User: A phenylalanine in one of the target's loops has side chains from two binder helices gathered around it. The target is a cotton (Gossypium) AMP-activated protein kinase glycogen-binding domain-containing protein, possibly just one domain.

Target sequence: MMQIRNHPLVQKSTHYKDFHQEQKRAVMITWCFGGKRVAITGSWENWKTIEPLHSLGKDFIIIKMLPFGVYHYQFIVDELRRYAPNLPCEFDESGNAYNILDLHVFLNFVFHLDCRFIKQR

Starting minibinder: MDEDEEKEAMRAILELLIFLLRPRGYSPDEIKKILDILEKRAEEEGDPILVNAVRYLKKNFKDIIKELKQ

The predicted pose of the binder on its target:
């Protein structure tokens, strides 16, 4: 099992065979609904950290390096917890909304495509 | 050879820039900032393939901007 196959960058890099060093992928997460200060918190560090996003025109972005997996996250906009309604989301049993980031094994370099374009129809 | 992997990293970054960023109308300065942020994150993770790919794209920034304006 322990063989790691690095195909083209678009190819997945995380198989179960990569257990010694989980390869992380670059993910760009964006907030496009305004605010003065935007940050993010998520399951990737067990909700322990709050990281500010970089201002980029009218948008806010962050690039995270994350292993393969499924993550839940929320934005913190001007100290209020928010979710981006144009991105995949779930509601917990109490009705709290969370965005979902699903990093597939087939992508070595992943941008969170669903902020502005996956749901545009 | 790591050259093939660097080429694939560059292609993926270009796909991002063309497919995700172009419709939002990011300025050249904003695109450059995205590349700078990506480079720093890749350096912090110790991912030399991604670092080299980003640096190459930054060296060829004018050509990339031309593609994004189409």
């Amino acid at each position: 099992m322990m063989q790691i196959r690095n195909h083209p960058l678009v190819q997945k890099s995380t198989h179960y065979k990569d257990f010694h060093q989980e390869q992380k992928r670059a993910v760009m997460i964006t907030w496009c609904f305004g605010g003065k200060r935007v940050a993010i918190t998520g399951s990737w560090e067990n909700w322990k950290t709050i990281e500010p996003l970089h201002s980029l025109g009218k948008d806010f972005i962050i690039i995270k390096m994350l292993p393969f997996g499924v993550y839940h996250y929320q934005f913190i906009v001007d100290e209020l917890r928010r979710y981006a309604p144009n991105l995949p989301c779930e509601f917990d049993e109490s009705g709290n909304a969370y965005n979902i980031l699903d990093l597939h094994v087939f992508l070595n370099f992943v941008f969170h495509l669903d902020c502005r374009f996956i749901k545009q129809r | 050879m790591d050259e093939d992997e660097e080429k694939e990293a560059m292609r993926a970054i270009l796909e991002l820039l063309i497919f995700l960023l172009r419709p939002r109308g990011y300025s050249p300065d904003e695109i450059k900032k995205i590349l700078d942020i990506l480079e720093k994150r890749a350096e912090e993770e110790g991912d030399p393939i991604l670092v080299n790919a980003v640096r190459y794209l930054k060296k060829n920034f004018k050509d990339i901007i031309k593609e994004l304006k189409q």

How do they meet?

Reply: Binder helix 1 lies against that residue, Phe109, and the target's Phe111 and Phe117, while helix 2 crosses its strands. Every structure and outcome here is a computed prediction, with no lab measurement behind it. Mutations are in the binder, the residues they contact are the target's, and each mutant is compared with the parent sequence, the best so far.

User: Glu30 touches Leu56 and hydrogen-bonds to the Gly57 backbone; Leu38 contacts Ile63 and Phe109. Does Glu30Val with Leu38Gln gain or lose affinity?

Reply: It loses heavily in the prediction, with no reliable pose. A lost hydrogen bond or a polar amide among hydrophobic groups could be responsible.

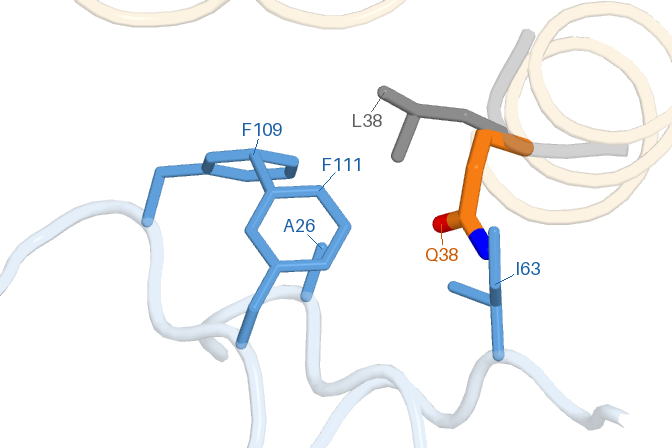
Leu38Gln overlaid on the parent pose near Ile63 and Phe109, with the old side chain gray, the new orange and target residues blue. Each close-up shows one of several predicted models, with close polar atoms joined by dashes; only those that persist from model to model count as bonds in the text.

User: Glu5 has no steady partner; Arg41 touches Ile63 and hydrogen-bonds to its backbone. Any benefit from Glu5Trp with Arg41Lys?

Reply: No predicted benefit, no harm. Trp5 stays free. Lys41 drops the hydrogen bond but contacts Ile63 and Met65, so packing may suffice.

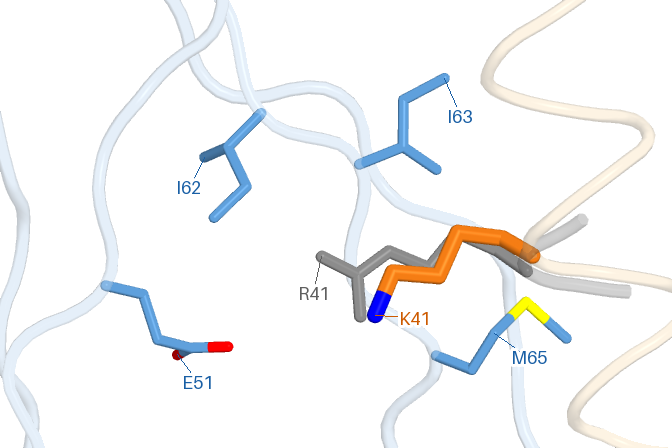
Arg41Lys near Ile63 and Met65.

User: Glu15 is free and Leu21 grazes Met28. How is binding affected by Glu15Lys with Leu21Met?

Reply: It isn't, really, in the model. Lys15 finds no partner. Met21 settles against Met28, perhaps offsetting the phenylalanine contacts that binder Leu16 and Leu20 lose.

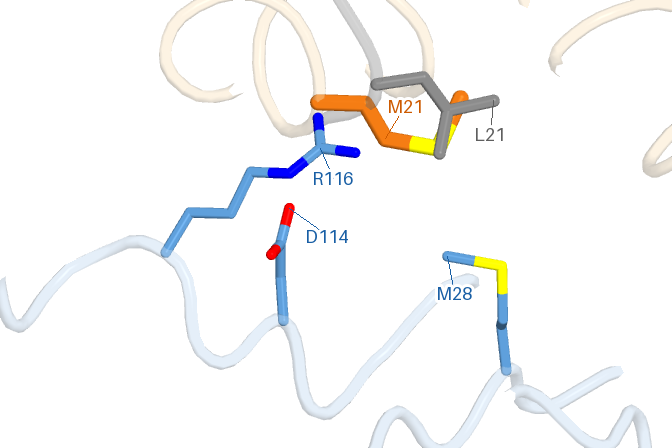
Leu21Met near Met28.

User: Glu45 touches Met65 and forms a salt bridge with Lys24; Leu50 rests on Met65. Would I regret ordering Glu45Phe with Leu50Ile?

Reply: Probably; predicted binding worsens. Phe45 keeps only Met65, which Ile50 hardly reaches. Aromatic bulk at 45 or branching at 50 may fit poorly.

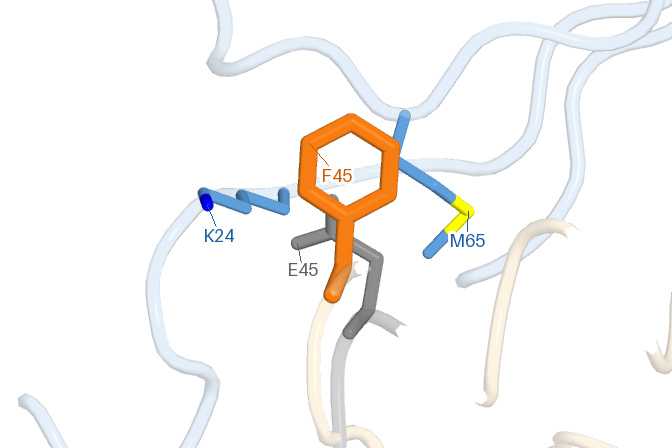
Glu45Phe near Lys24 and Met65.

User: Ala9 is free and Pro23 lies on Phe117. Gain or loss from Ala9Pro with Pro23Asn?

Reply: A predicted gain, making this the parent sequence. The pose shifts, Pro9 has no steady partner, Asn23 only brushes Phe117, and binder Leu16 leaves Phe109 and Phe111. These contacts don't explain the improvement.

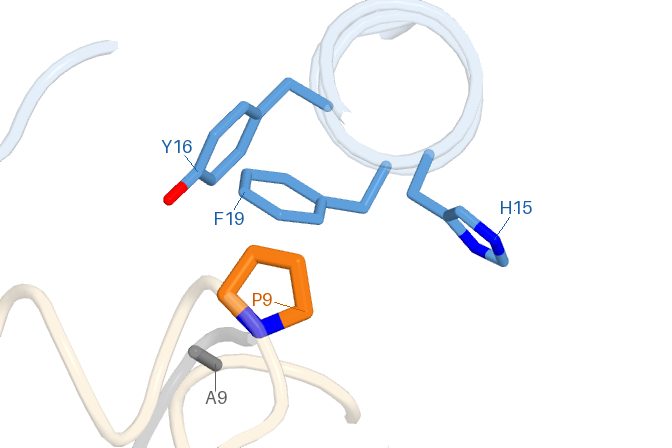
Ala9Pro near His15, Tyr16 and Phe19, with the old binder overlaid on the new pose.

User: Phe19 is free; Ile34 contacts Met28 and Leu56. Does Phe19Arg with Ile34Leu bring any benefit?

Reply: Neither benefit nor harm is predicted. The pose shifts, Arg19 stays free, and Leu34 keeps both partners and adds Ile61. Either aliphatic shape seems to suit this hydrophobic patch.

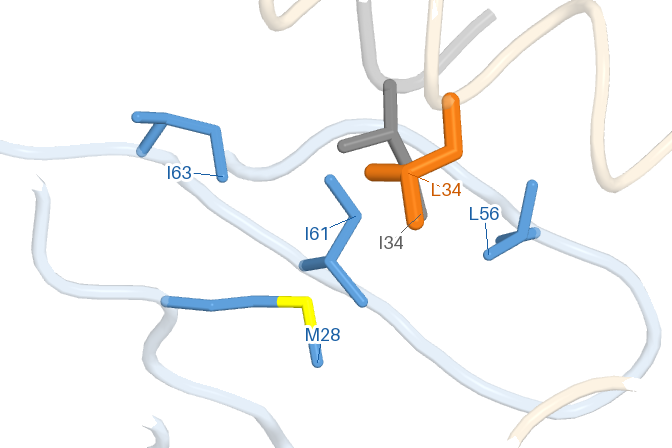
Ile34Leu among Met28, Leu56, Ile61 and Ile63.

User: Asn23 brushes Phe117, and Arg41 holds Ile63 by packing and a backbone hydrogen bond. How do Asn23Gln and Arg41Tyr affect binding?

Reply: Negatively, by prediction. The pose moves, Gln23 loses contact, and Tyr41 touches Ile63 without the hydrogen bond. Lysine managed without it too, so ring rigidity, lost charge or Gln23 seems likelier to blame.

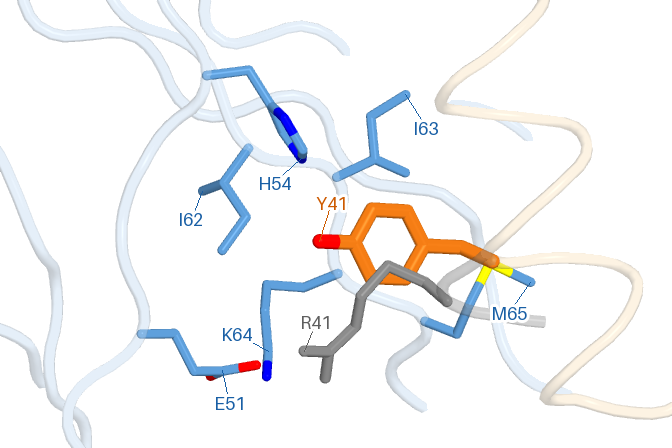
Arg41Tyr near Ile63 and Met65.

User: Ala12 now lacks a steady partner; Tyr26 contacts Leu56 and Arg116. Would I regret Ala12Asp with Tyr26His?

Reply: Not really; predicted binding is unchanged. Asp12 stays free. In a shifted pose, His26 touches Leu56 and hydrogen-bonds to Asp59, while binder Glu30 loses a salt bridge with Arg116, possibly an even trade.

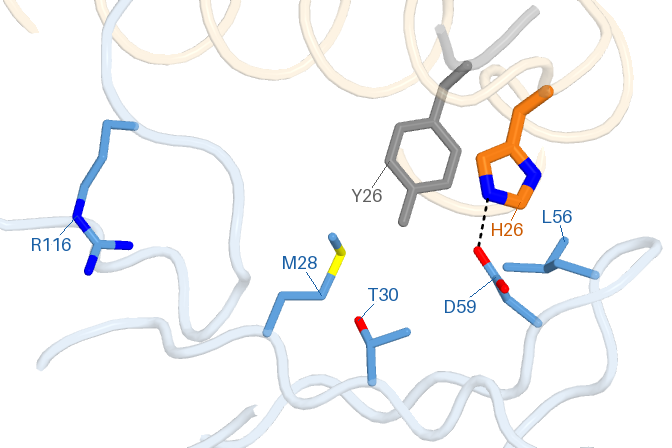
Tyr26His near Leu56, Asp59 and Arg116.

User: Ile13 lies on Phe109, and Arg24 on Leu113 and Phe117. Does Ile13Arg with Arg24Phe gain or lose affinity?

Reply: Neither, in the model. Arg13 just skims Asn108 and Phe109. Phe24 keeps both partners, suggesting that nonpolar contact is enough there in this pose.

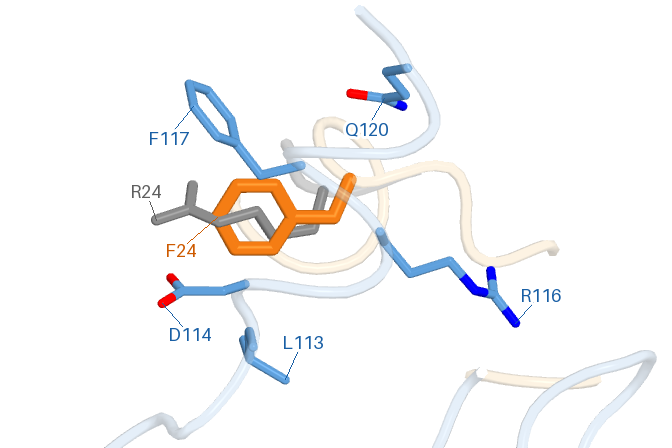
Arg24Phe near Leu113 and Phe117.

User: Pro9 is free and Leu20 touches Phe111. Any benefit from Pro9Ile with Leu20Phe?

Reply: None predicted, and no harm. Ile9 stays free and Phe20 keeps Phe111, which apparently accepts either hydrophobic partner.

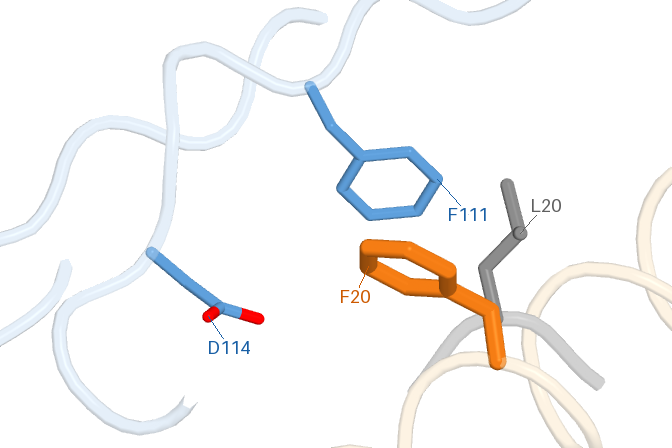
Leu20Phe near Phe111.

User: Arg24 sits on Leu113 and Phe117, and Tyr26 on Leu56 and Arg116. What do Arg24Met and Tyr26Asp do to binding?

Reply: Predicted binding falls sharply, and no dependable pose emerges. Since position 24 tolerated phenylalanine, I suspect Asp26, which removes a ring from Leu56 and puts negative charge near Asp59.

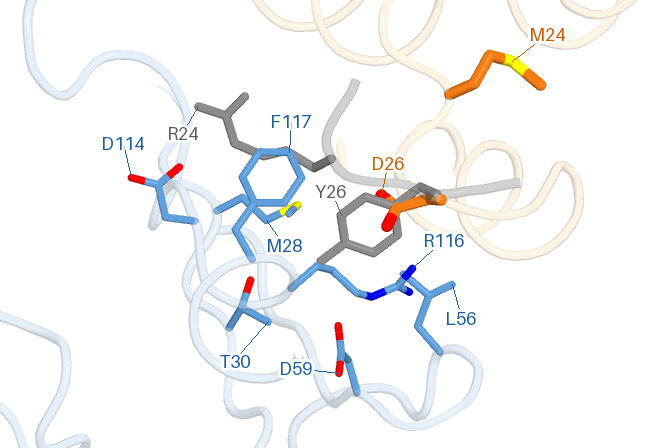
Tyr26Asp and Arg24Met overlaid on the parent pose near Leu56, Asp59 and Phe117.

User: Ile13 contacts Phe109, and Leu38 contacts Ile63. Is Ile13Leu with Leu38Glu an order I'd regret?

Reply: Probably; predicted binding is far worse, with no trustworthy pose. Position 13 tolerated even arginine, so a charge buried at 38 is the likelier cause, echoing the glutamine mutant.

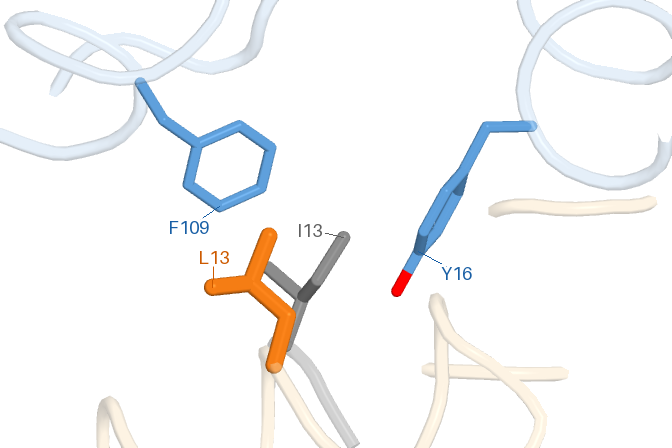
Ile13Leu overlaid on the parent pose near Tyr16 and Phe109.

User: Asp47 grazes Met65, and Leu50 rests on it. Gain or loss with Asp47Gly and Leu50Arg?

Reply: A predicted loss. Gly47 loses contact, while Arg50 keeps Met65 and hydrogen-bonds to the Lys24 backbone. The pose shifts and binder Ile13 leaves Phe109. Leucine may fit better, or glycine may loosen the binder's loop.

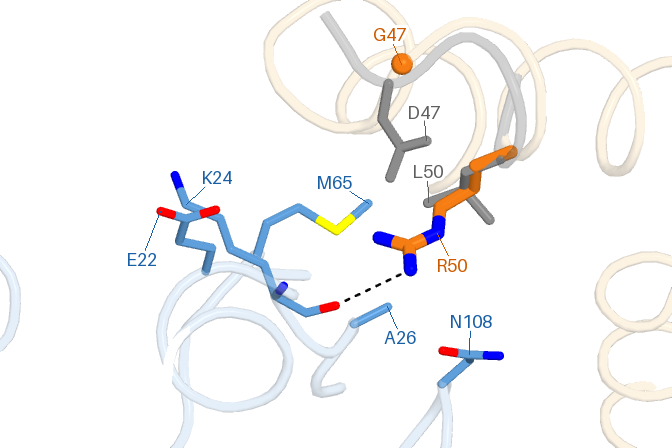
Leu50Arg and Asp47Gly near Lys24 and Met65.

User: Ile18 is free; Tyr26 contacts Leu56 and Arg116. Any benefit from Ile18Arg with Tyr26His?

Reply: Yes, a predicted benefit, and this becomes the parent sequence. Arg18 stays free, and His26 touches Leu56 and hydrogen-bonds to Asp59. The pose shifts, bringing binder Ala12 onto Phe109 and Leu16 onto Met28 and Phe111, while Leu17 and Leu20 leave Phe111. Histidine was neutral alongside Asp12, so neither mutation earns sole credit.

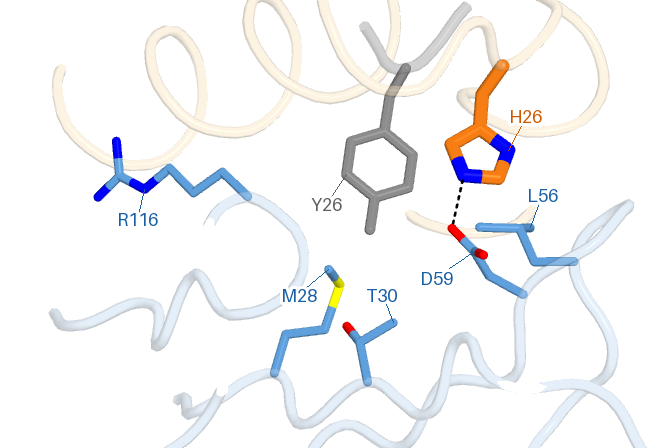
Tyr26His near Met28, Leu56 and Asp59.

User: Ala12 now touches Phe109. Arg24 forms a salt bridge with Asp59 and a backbone hydrogen bond with Lys58, despite their like charges. How is binding affected by Ala12Lys with Arg24Tyr?

Reply: Very negatively, the model predicts. Lys12 contacts Asn108 instead, and Tyr24 trades those polar links for Leu56 and Arg116. Both positions tolerated changes in the previous parent, so their newer contacts may be what matters.

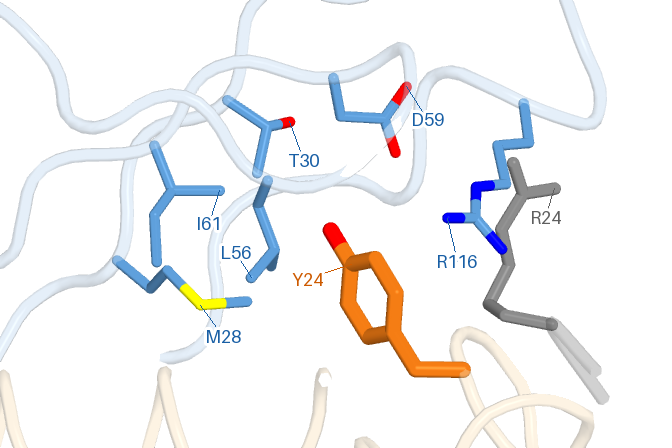
Arg24Tyr near Leu56, Asp59 and Arg116, with the old binder overlaid on the new pose.

User: Glu6 and Arg22 have no steady partners. Would I regret Glu6Ile with Arg22Lys?

Reply: Not really; predicted binding holds, presumably because both replacements also stay off the target.

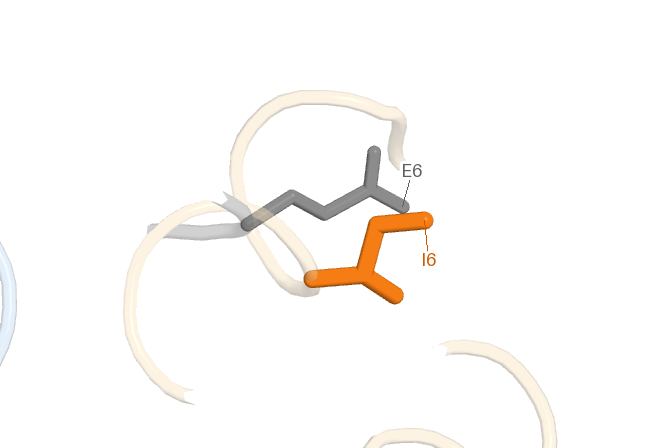
Glu6Ile, with no target residue close enough to draw.

User: Ile37 contacts His54 and Ile63; Glu45 touches Met65 and pairs with Lys24. Does Ile37Leu with Glu45Ala gain or lose affinity?

Reply: Neither, by prediction. Leu37 keeps only His54, and Ala45 only Met65. The salt bridge looks dispensable, so its loss alone probably doesn't explain the Phe45 mutant.

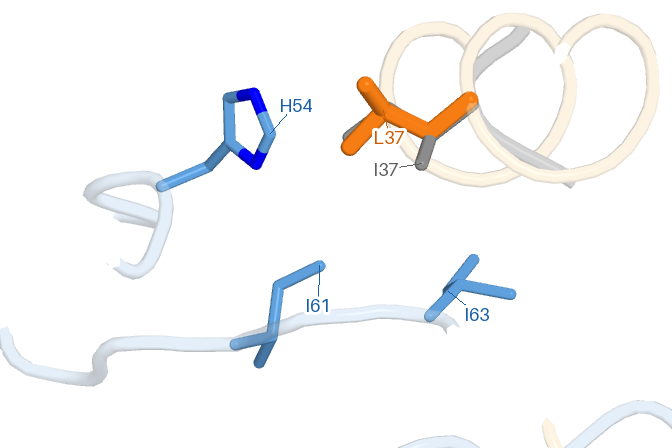
Ile37Leu near His54, Ile61 and Ile63.

User: Which design is best overall?

Reply: The one carrying Ala9Pro, Ile18Arg, Pro23Asn and Tyr26His. Its modelled interface is confident, and its predicted binding is far better than the start's.

Final sequence: MDEDEEKEPMRAILELLRFLLRNRGHSPDEIKKILDILEKRAEEEGDPILVNAVRYLKKNFKDIIKELKQ

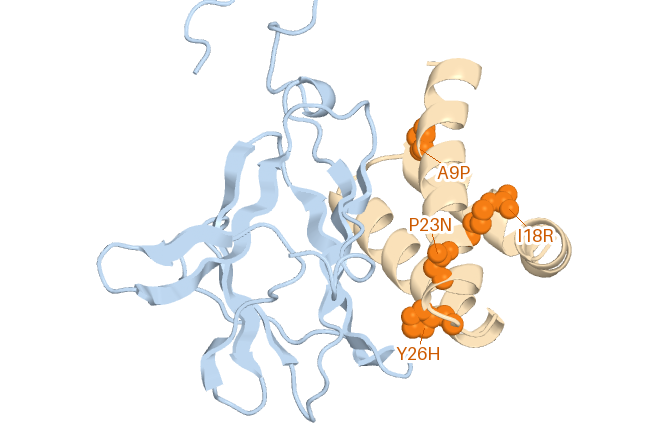
The final complex, target pale blue and binder pale orange, with side chains changed from the start as orange spheres.

User: What does this target want from a binder?

Reply: The predictions favor nonpolar cover for its Phe109, Phe111 and Met28, supplied by binder Pro9, Ala12, Ile13, Leu16 and Leu20. They also favor aliphatic side chains at 34 and 37 over the strands, Leu38 against Ile63 and Phe109, and Leu50 on Met65.

Polar contacts complete the interface. Binder Arg24 and His26 engage the target's Asp59, while Glu30, Lys33 and Arg41 hydrogen-bond to its backbone, though lysine also serves at 41.

Mutations came in pairs, so individual blame is inferred. Still, the predictions argue against polar or charged residues at 38, aspartate at 26, aromatic rings at 41 or 45, replacing Leu50 and, in the final pose, changing Ala12 and Arg24 together.